User: The target is a HicB family toxin-antitoxin protein from Actinomycetes, possibly a single domain of it, and the binder is a nanobody.

Target: MTTTYDVTVTREGKWWMVDIPALDGLTQARRLAEAGQMAREWIAVTTETPIDDIAVNVTVERVGDIDVSAQLDEIHRQRERAAELEREALAHAAALAKALAAQDVPVRDIGAALGVSFQRAHQLVRTAAA

Starting nanobody: QVQLAESGGGLVQAGGSLRLSCAASGRSISEYAMGWFRQAPGKERDFVAGIPRFSDRTYYADSVKGRFTITRDNYKNTLYLQMDSLKPEDTAVYYCKGVRFDYDSGSYENVWGQGTLVTVSS

In silico complex, binder last:
């Protein structure tokens, strides 16, 4: 059975401090990428849990006055919105390409009208579903 | 891989003191997260004390906090457990443990010593 521990990381001096709240544990890492391994090392030394049954979820909390976790959440939300907008634009472009094709506009001219290559216009006219 | 050997166990009266040693060979204990565990007759092996690889912050089971002290001597390549104010419930086989993530091979070392018996008489 795998036990997953939440692990939080903060920067102090030239060390990444690795906090394991469920165990009141604290260790350190020189590189951020190593924090998970350091946490699993510490958990294994303080429990009878086999290393293969230890999983960790590492979150960077703060560096100085910077709330890293909050800023990463906002970046993630912004990326999700951008992906949604890209999907909407593609759907709209495909609907327009198909409408033009229904008016017997040649695919080469559909590409010119939409500002895309011939190959791209051909793909948009053939996009399934609507 | 490290080899661990415990010593210093024995019979002691309640209220007494004992110092356990865990001598390491093959690799430096400075490369390991180190700990002590104990197993009383008929019971599971329980955590006693630990010290992380890169930190001098020590951690103790509630049952021994304030009475036991873990220390690491990198020069002698030895982990110690100073046990003061001993009680009969401290009677157990005490084990030293070392854990290290080897970044070069991508694997963990997880090593136990053979154990040393501590008996605390009433």
């Amino acid at each position: 059975m795998t036990t997953t521990y939440d692990v939080t990381v903060t920067r102090e001096g030239k060390w990444w401090m690795v906090d394991i709240p469920a165990l009141d544990g604290l260790t350190q890492a020189r590189r951020l990428a190593e924090a998970g391994q350091m946490a699993r090392e510490w958990i294994a030394v303080t429990t009878e849990t086999p290393i293969d049954d230890i999983a960790v979820n590492v979150t960077v909390e703060r560096v100085g006055d910077i709330d890293v976790s909050a800023q990463l959440d906002e970046i993630h939300r912004q990326r999700e919105r951008a992906a949604e907008l890209e999907r909407e634009a593609l759907a709209h472009a495909a609907a327009l390409a198909k409408a033009l094709a229904a008016q017997d506009v040649p695919v080469r001219d559909i590409g010119a009208a939409l500002g895309v290559s011939f190959q791209r216009a051909h793909q948009l006219v053939r996009t399934a579903a609507a | 891989q490290v080899q661990l050997a415990e010593s210093g166990g024995g019979l002691v009266q309640a209220g007494g003191s004992l110092r356990l040693s865990c001598a390491a060979s093959g690799r430096s204990i400075s490369e390991y997260a180190m700990g002590w565990f104990r197993q009383a007759p008929g019971k599971e092996r329980d955590f006693v004390a630990g010290i992380p690889r890169f930190s001098d912050r020590t951690y103790y089971a509630d049952s021994v906090k304030g009475r036991f002290t873990i220390t690491r001597d990198n020069y002698k390549n030895t982990l110690y457990l100073q046990m003061d104010s001993l009680k009969p419930e401290d009677t157990a086989v005490y084990y030293c443990k070392g854990v290290r993530f080897d970044y070069d091979s991508g694997s963990y070392e997880n090593v136990w010593g053979q154990g040393t018996l501590v008996t605390v008489s009433s």

Where is the site?

Reply: It centres on the target's helix from Glu34 to Thr46, extending to Glu48 and Ile51 and to strand residues such as Trp15 and Leu26. Nanobody numbering is sequential rather than an antibody scheme. Every structure and binding verdict here comes from computation, not experiment.

User: The starting nanobody is the running best. Say whether its mutation Tyr103→Lys raises predicted binding.

Reply: It doesn't; it lowers it. Tyr103, in CDR3, rests against the target's Glu34, whereas the lysine variant cannot be placed reliably. Lysine could pair with that glutamate, but the ring's broad surface seems to matter more.

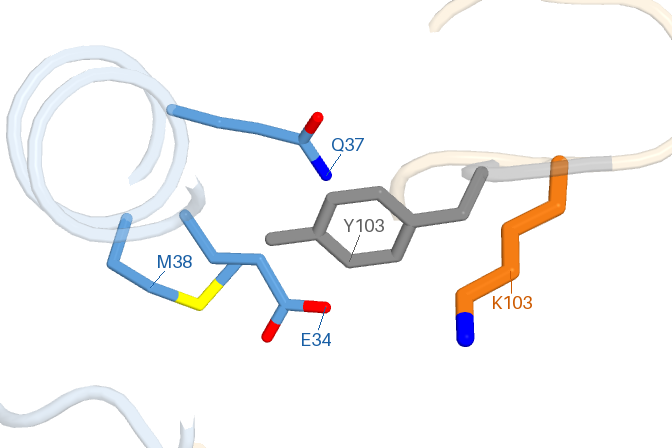
Tyr103→Lys beside the target's Glu34, Gln37 and Met38, with the old side chain gray, the new one orange and target residues blue. Each close-up shows one of several predicted models, with close polar atoms joined by dashes; the description keeps to bonds found in a majority of the models.

User: True or false: Phe54→Leu makes the nanobody a weaker predicted binder.

Reply: True, it is predicted to be weaker. In CDR2, Phe54 lies against the target's Trp15 and Met38. Leucine yields no dependable complex, suggesting that a smaller, nonaromatic side chain covers this hydrophobic patch poorly.

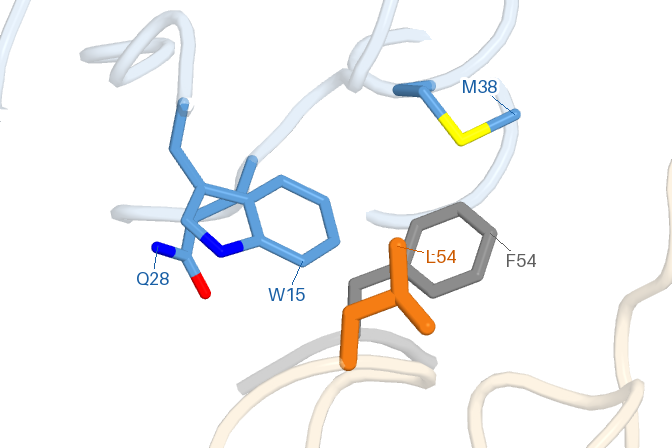
Phe54→Leu laid onto the earlier pose, near the target's Trp15, Gln28 and Met38.

User: Does Pro52→Arg give better predicted affinity than the running best has?

Reply: No, poorer predicted affinity. This CDR2 proline touches the target's Trp42, and with arginine the placement becomes uncertain. A long, charged side chain may not fit where a compact ring does.

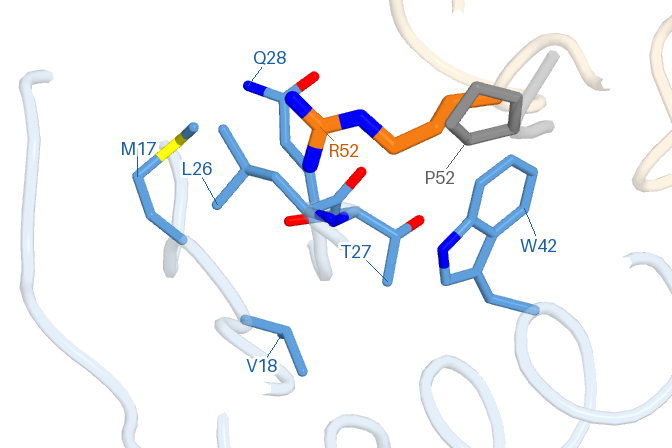
Pro52→Arg laid onto the earlier pose, near the target's Met17, Leu26, Gln28 and Trp42.

User: Does Gly35→Pro reduce the nanobody's modelled hold on the target?

Reply: Yes, the modelled hold is reduced. Gly35, in CDR1, only grazes the target's Val45, and the variant has no trustworthy pose. Proline adds bulk and restricts the backbone, either of which could be responsible.

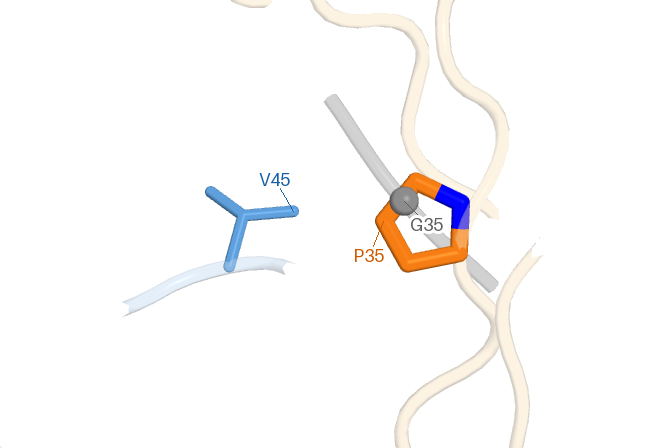
Gly35→Pro beside the target's Val45.

User: Is the Arg57→Trp variant predicted to bind less well than the running best?

Reply: No, it is predicted to bind better, and becomes the running best. In CDR2, arginine meets the target's Leu26, while tryptophan reaches Met17 and Gln28, plausibly giving the strands a broader surface to lie against. The pose also shifts: the binder's Phe47 and Tyr59 gain the target's Val45, while its Ala33, Pro52 and Phe54 lose contacts. The benefit may therefore not be purely local.

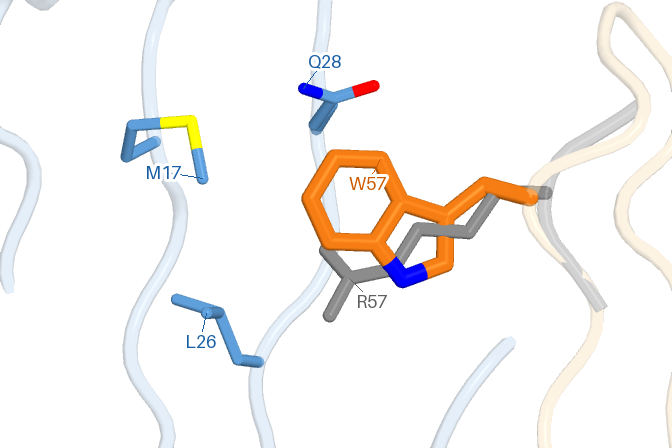
Arg57→Trp near the target's Met17, Leu26 and Gln28, with the old binder laid onto the new pose.

User: Say whether Ala33→Val raises predicted binding.

Reply: It doesn't; it lowers it sharply. Ala33, in CDR1, sits against the target's Glu41. With valine no convincing complex emerges, perhaps because there is little room beside the helix.

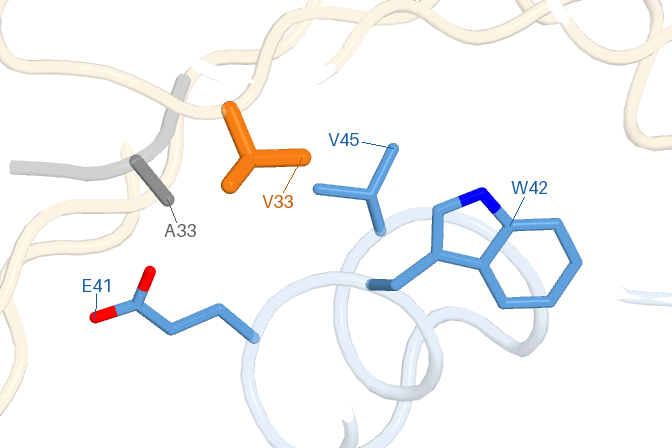
Ala33→Val beside the target's Glu41, Trp42 and Val45.

User: True or false: Glu109→Phe weakens predicted binding.

Reply: True, and greatly. Glu109, in CDR3, only brushes the target's Ile51, yet the variant cannot be placed with confidence. So faint a contact does not explain the loss.

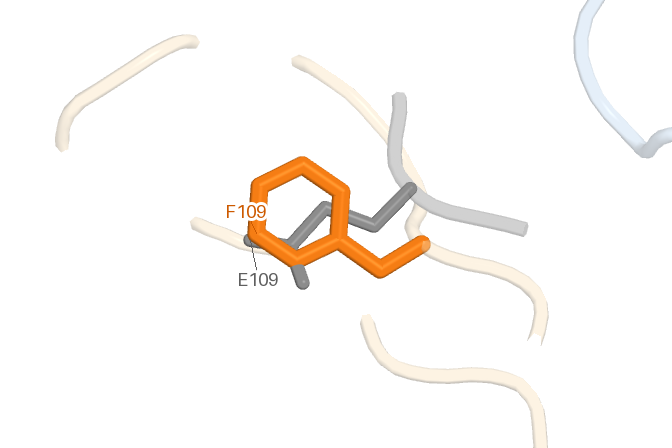
Glu109→Phe, with no target residue close enough to draw.

User: Does Tyr59→Met give better computed affinity than the running best has?

Reply: No, far poorer computed affinity. This CDR2 tyrosine lies across the target's Trp42, Val45 and Thr46. Methionine leaves the pose unresolved, possibly because its flexible chain supplies a less defined shape.

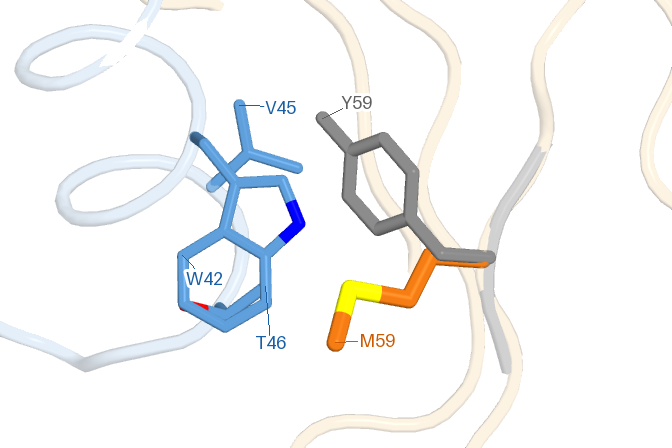
Tyr59→Met laid onto the earlier pose, near the target's Trp42, Val45 and Thr46.

User: Does Gly50→Val reduce the modelled hold?

Reply: Yes, severely. Gly50, in CDR2, just reaches the target's Val45, and the valine variant finds no reliable fit. Having no side chain here may let the helix approach closely.

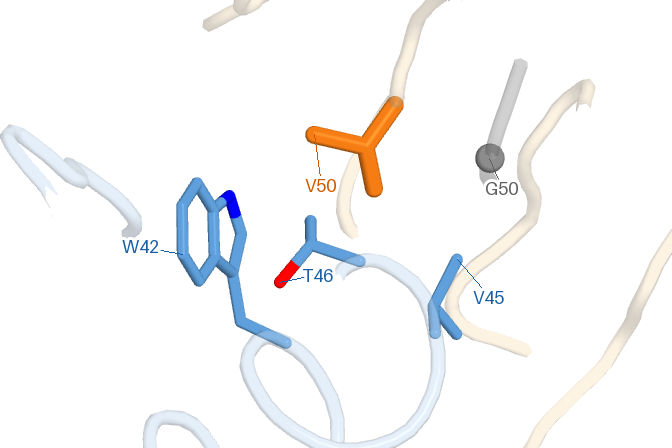
Gly50→Val beside the target's Trp42, Val45 and Thr46.

User: Is the Val99→Leu variant expected to bind less well than the running best?

Reply: Yes, it is expected to bind far less well. Val99, in CDR3, nestles against the target's Ala44 and Ile51, while leucine gives no credible pose. Both are hydrophobic, so length or branching is the likely problem.

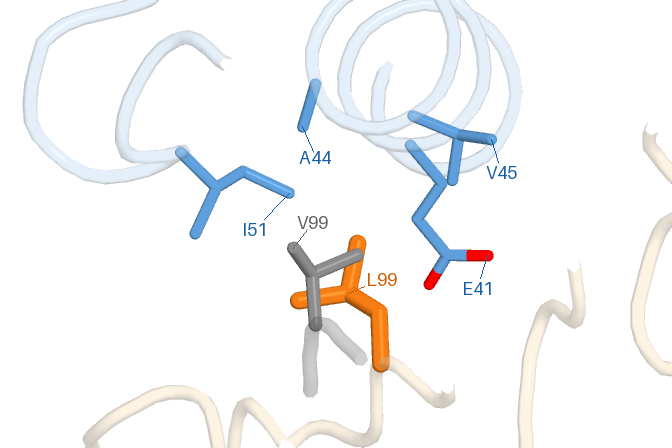
Val99→Leu among the target's Glu41, Ala44, Val45 and Ile51.

User: Say whether Phe54→Tyr + Asn110→Glu raises predicted binding.

Reply: It does, and both mutations join the running best. Tyr54 keeps phenylalanine's contact with the target's Met38, adds Trp15 and Arg30, and hydrogen-bonds to Glu34 and the Arg30 backbone, as a new hydroxyl allows. In CDR3, Glu110 keeps asparagine's contact with the target's Pro50 and its bond to the Ile51 backbone, adds packing against Ile51, and loses a bond to Asp52. This round cannot assign the credit to either mutation.

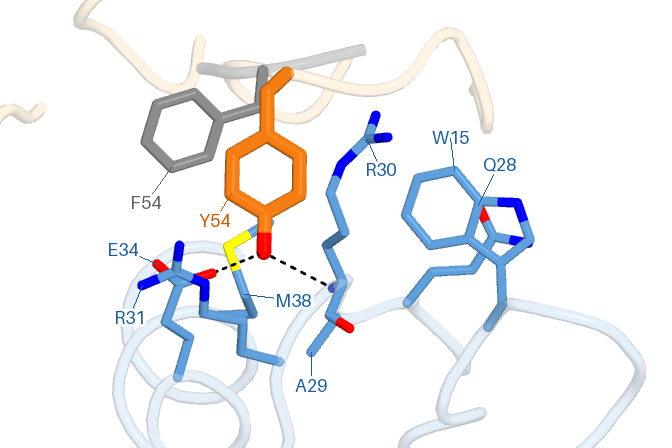
Phe54→Tyr among the target's Trp15, Arg30, Glu34 and Met38.

User: True or false: Tyr59→Ile makes the nanobody a weaker predicted binder.

Reply: False, it is predicted to be stronger, and Ile59 is kept. Isoleucine retains the target's Trp42 but gives up Val45 and Thr46. The binder's Ala33 and Pro52 now meet Trp42 too, although its Tyr54 loses the target's Arg30. Being shorter than tyrosine and stiffer than methionine, isoleucine may help its neighbours settle against the helix.

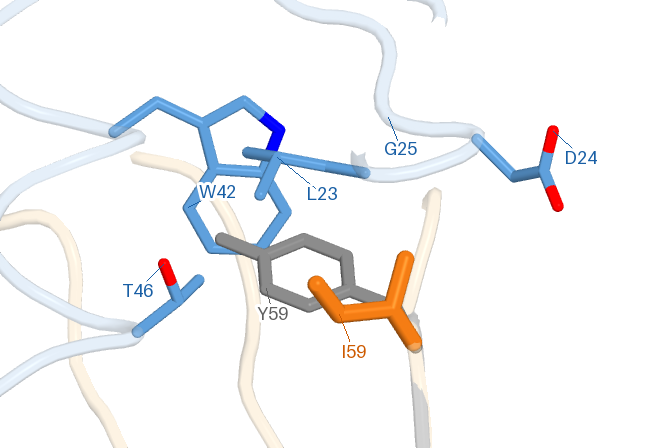
Tyr59→Ile near the target's Leu23, Asp24, Trp42 and Thr46, with the old binder laid onto the new pose.

User: Does Ile59→Val + Phe101→Leu give better predicted affinity than the running best has?

Reply: No, far poorer predicted affinity. Val59 still touches the target's Trp42. In CDR3, Leu101 keeps the target's Gln37 and its own backbone bond to Glu41, but trades Met38 for packing against Arg40, Glu41 and Ile51. Among other rearrangements, the binder's Tyr103 and Tyr108 lose hydrogen bonds to the helix. Smaller side chains may fit less snugly, but neither mutation can be singled out.

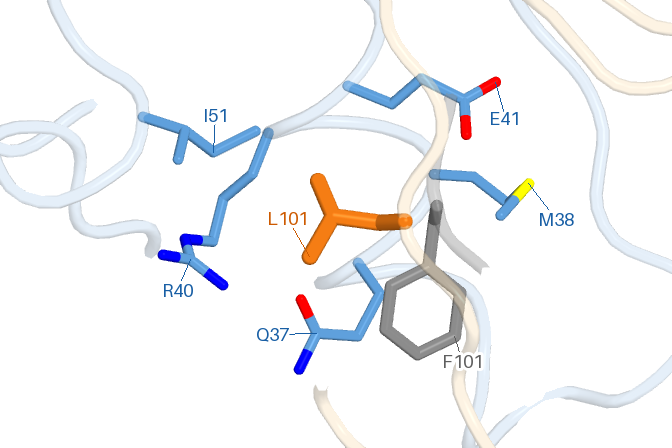
Phe101→Leu among the target's Gln37, Met38, Arg40, Glu41 and Ile51.

User: On the present running best, does Pro52→Arg reduce the modelled hold?

Reply: Yes, the modelled hold is greatly reduced. Proline again touches the target's Trp42, and arginine again leaves the placement uncertain, supporting the idea of a cramped position.

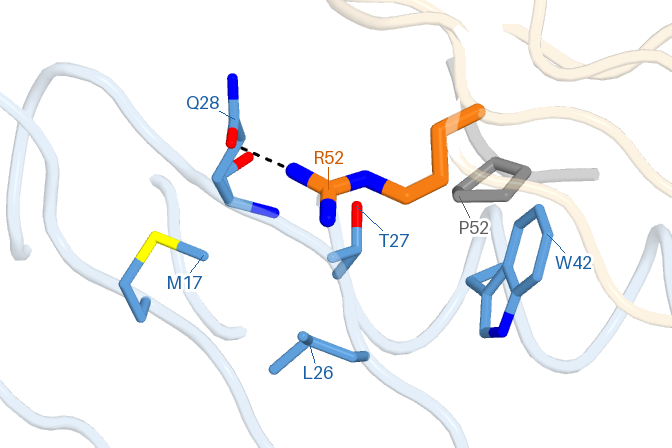
Pro52→Arg near the target's Met17, Leu26, Gln28 and Trp42.

User: Is the Ala33→Tyr + Arg53→Tyr variant predicted to bind less well than the running best?

Reply: Yes, the prediction is far worse. Ala33 fits against the target's Glu41, Trp42 and Val45, while CDR2's Arg53 forms a salt bridge with that glutamate. The variant has no dependable pose, which could reflect crowding, the lost charge pair or both.

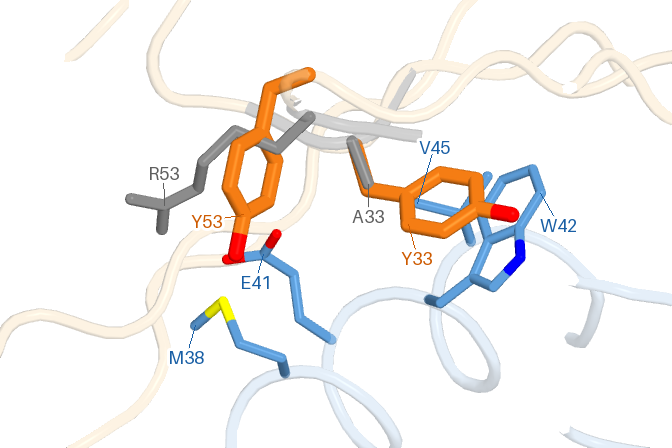
Ala33→Tyr + Arg53→Tyr laid onto the earlier pose, near the target's Met38, Glu41, Trp42 and Val45.

User: Say whether Trp57→Ile raises predicted binding.

Reply: It doesn't; it lowers it steeply. In this comparison tryptophan spans the target's Met17, Leu26, Thr27 and Gln28, whereas isoleucine reaches only Leu26. Hydrophobicity without breadth appears insufficient on these strands.

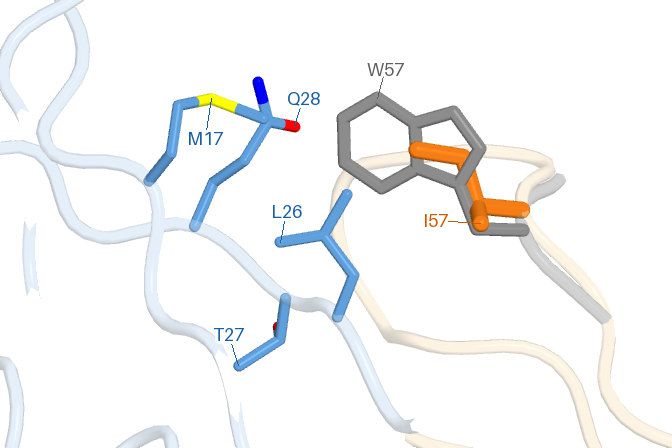
Trp57→Ile beside the target's Met17, Leu26, Thr27 and Gln28.

User: True or false: Tyr103→Phe weakens predicted binding.

Reply: False, predicted binding strengthens, and Phe103 is kept. The ring stays against the target's Glu34 and Met38 but loses its hydrogen bond to Glu34, while the binder's Arg53 gains contact with Met38. Taken with the lysine round, this suggests the ring is the useful part.

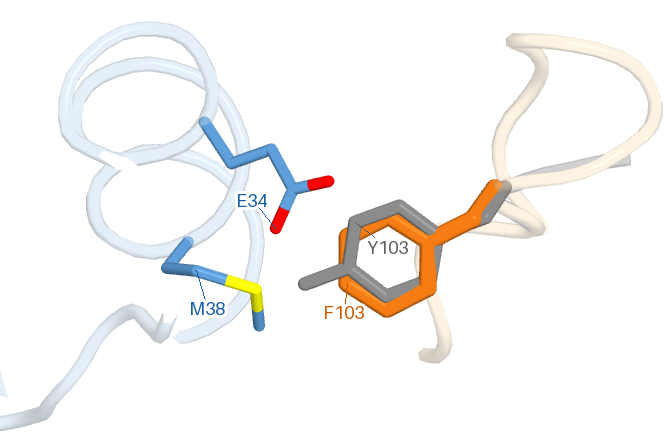
Tyr103→Phe beside the target's Glu34 and Met38.

User: Which design is best overall?

Reply: The one carrying Phe54→Tyr + Arg57→Trp + Tyr59→Ile + Tyr103→Phe + Asn110→Glu. It is predicted to bind far better than the start, with a confidently modelled interface.

Its sequence: QVQLAESGGGLVQAGGSLRLSCAASGRSISEYAMGWFRQAPGKERDFVAGIPRYSDWTIYADSVKGRFTITRDNYKNTLYLQMDSLKPEDTAVYYCKGVRFDFDSGSYEEVWGQGTLVTVSS

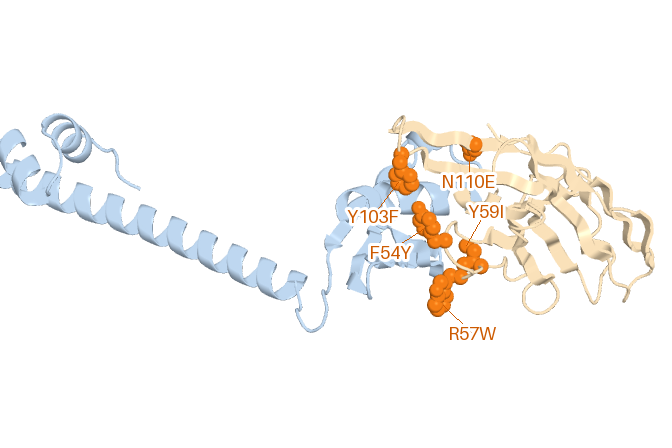
The final complex, with the target pale blue, the binder pale orange and the side chains that differ from the start as orange spheres.

User: What does this target want from a binder?

Reply: The predictions favor aromatic rings at binder positions 54 and 103, around the target's Met38, and tryptophan at 57 over the strands, although its contacts vary between models and only Leu26 remains in the final one. Against the helix they favor compact binder residues: Ala33, Pro52, Ile59 and Val99, with glycines at 35 and 50.

The final model also has salt bridges from the binder's Arg53 to the target's Glu41 and from its Arg45 to Glu48. The binder's Lys97, Tyr108 and Phe101 backbone supply hydrogen bonds, and its Phe37, Phe47, Glu110 and Trp112 add packing, though none of these positions is tested alone.

The predictions argue against enlarging binder positions 33, 35, 50, 52 or 99, against replacing the rings at 54, 57 or 103 with nonaromatic chains, and against methionine at 59 or phenylalanine at 109.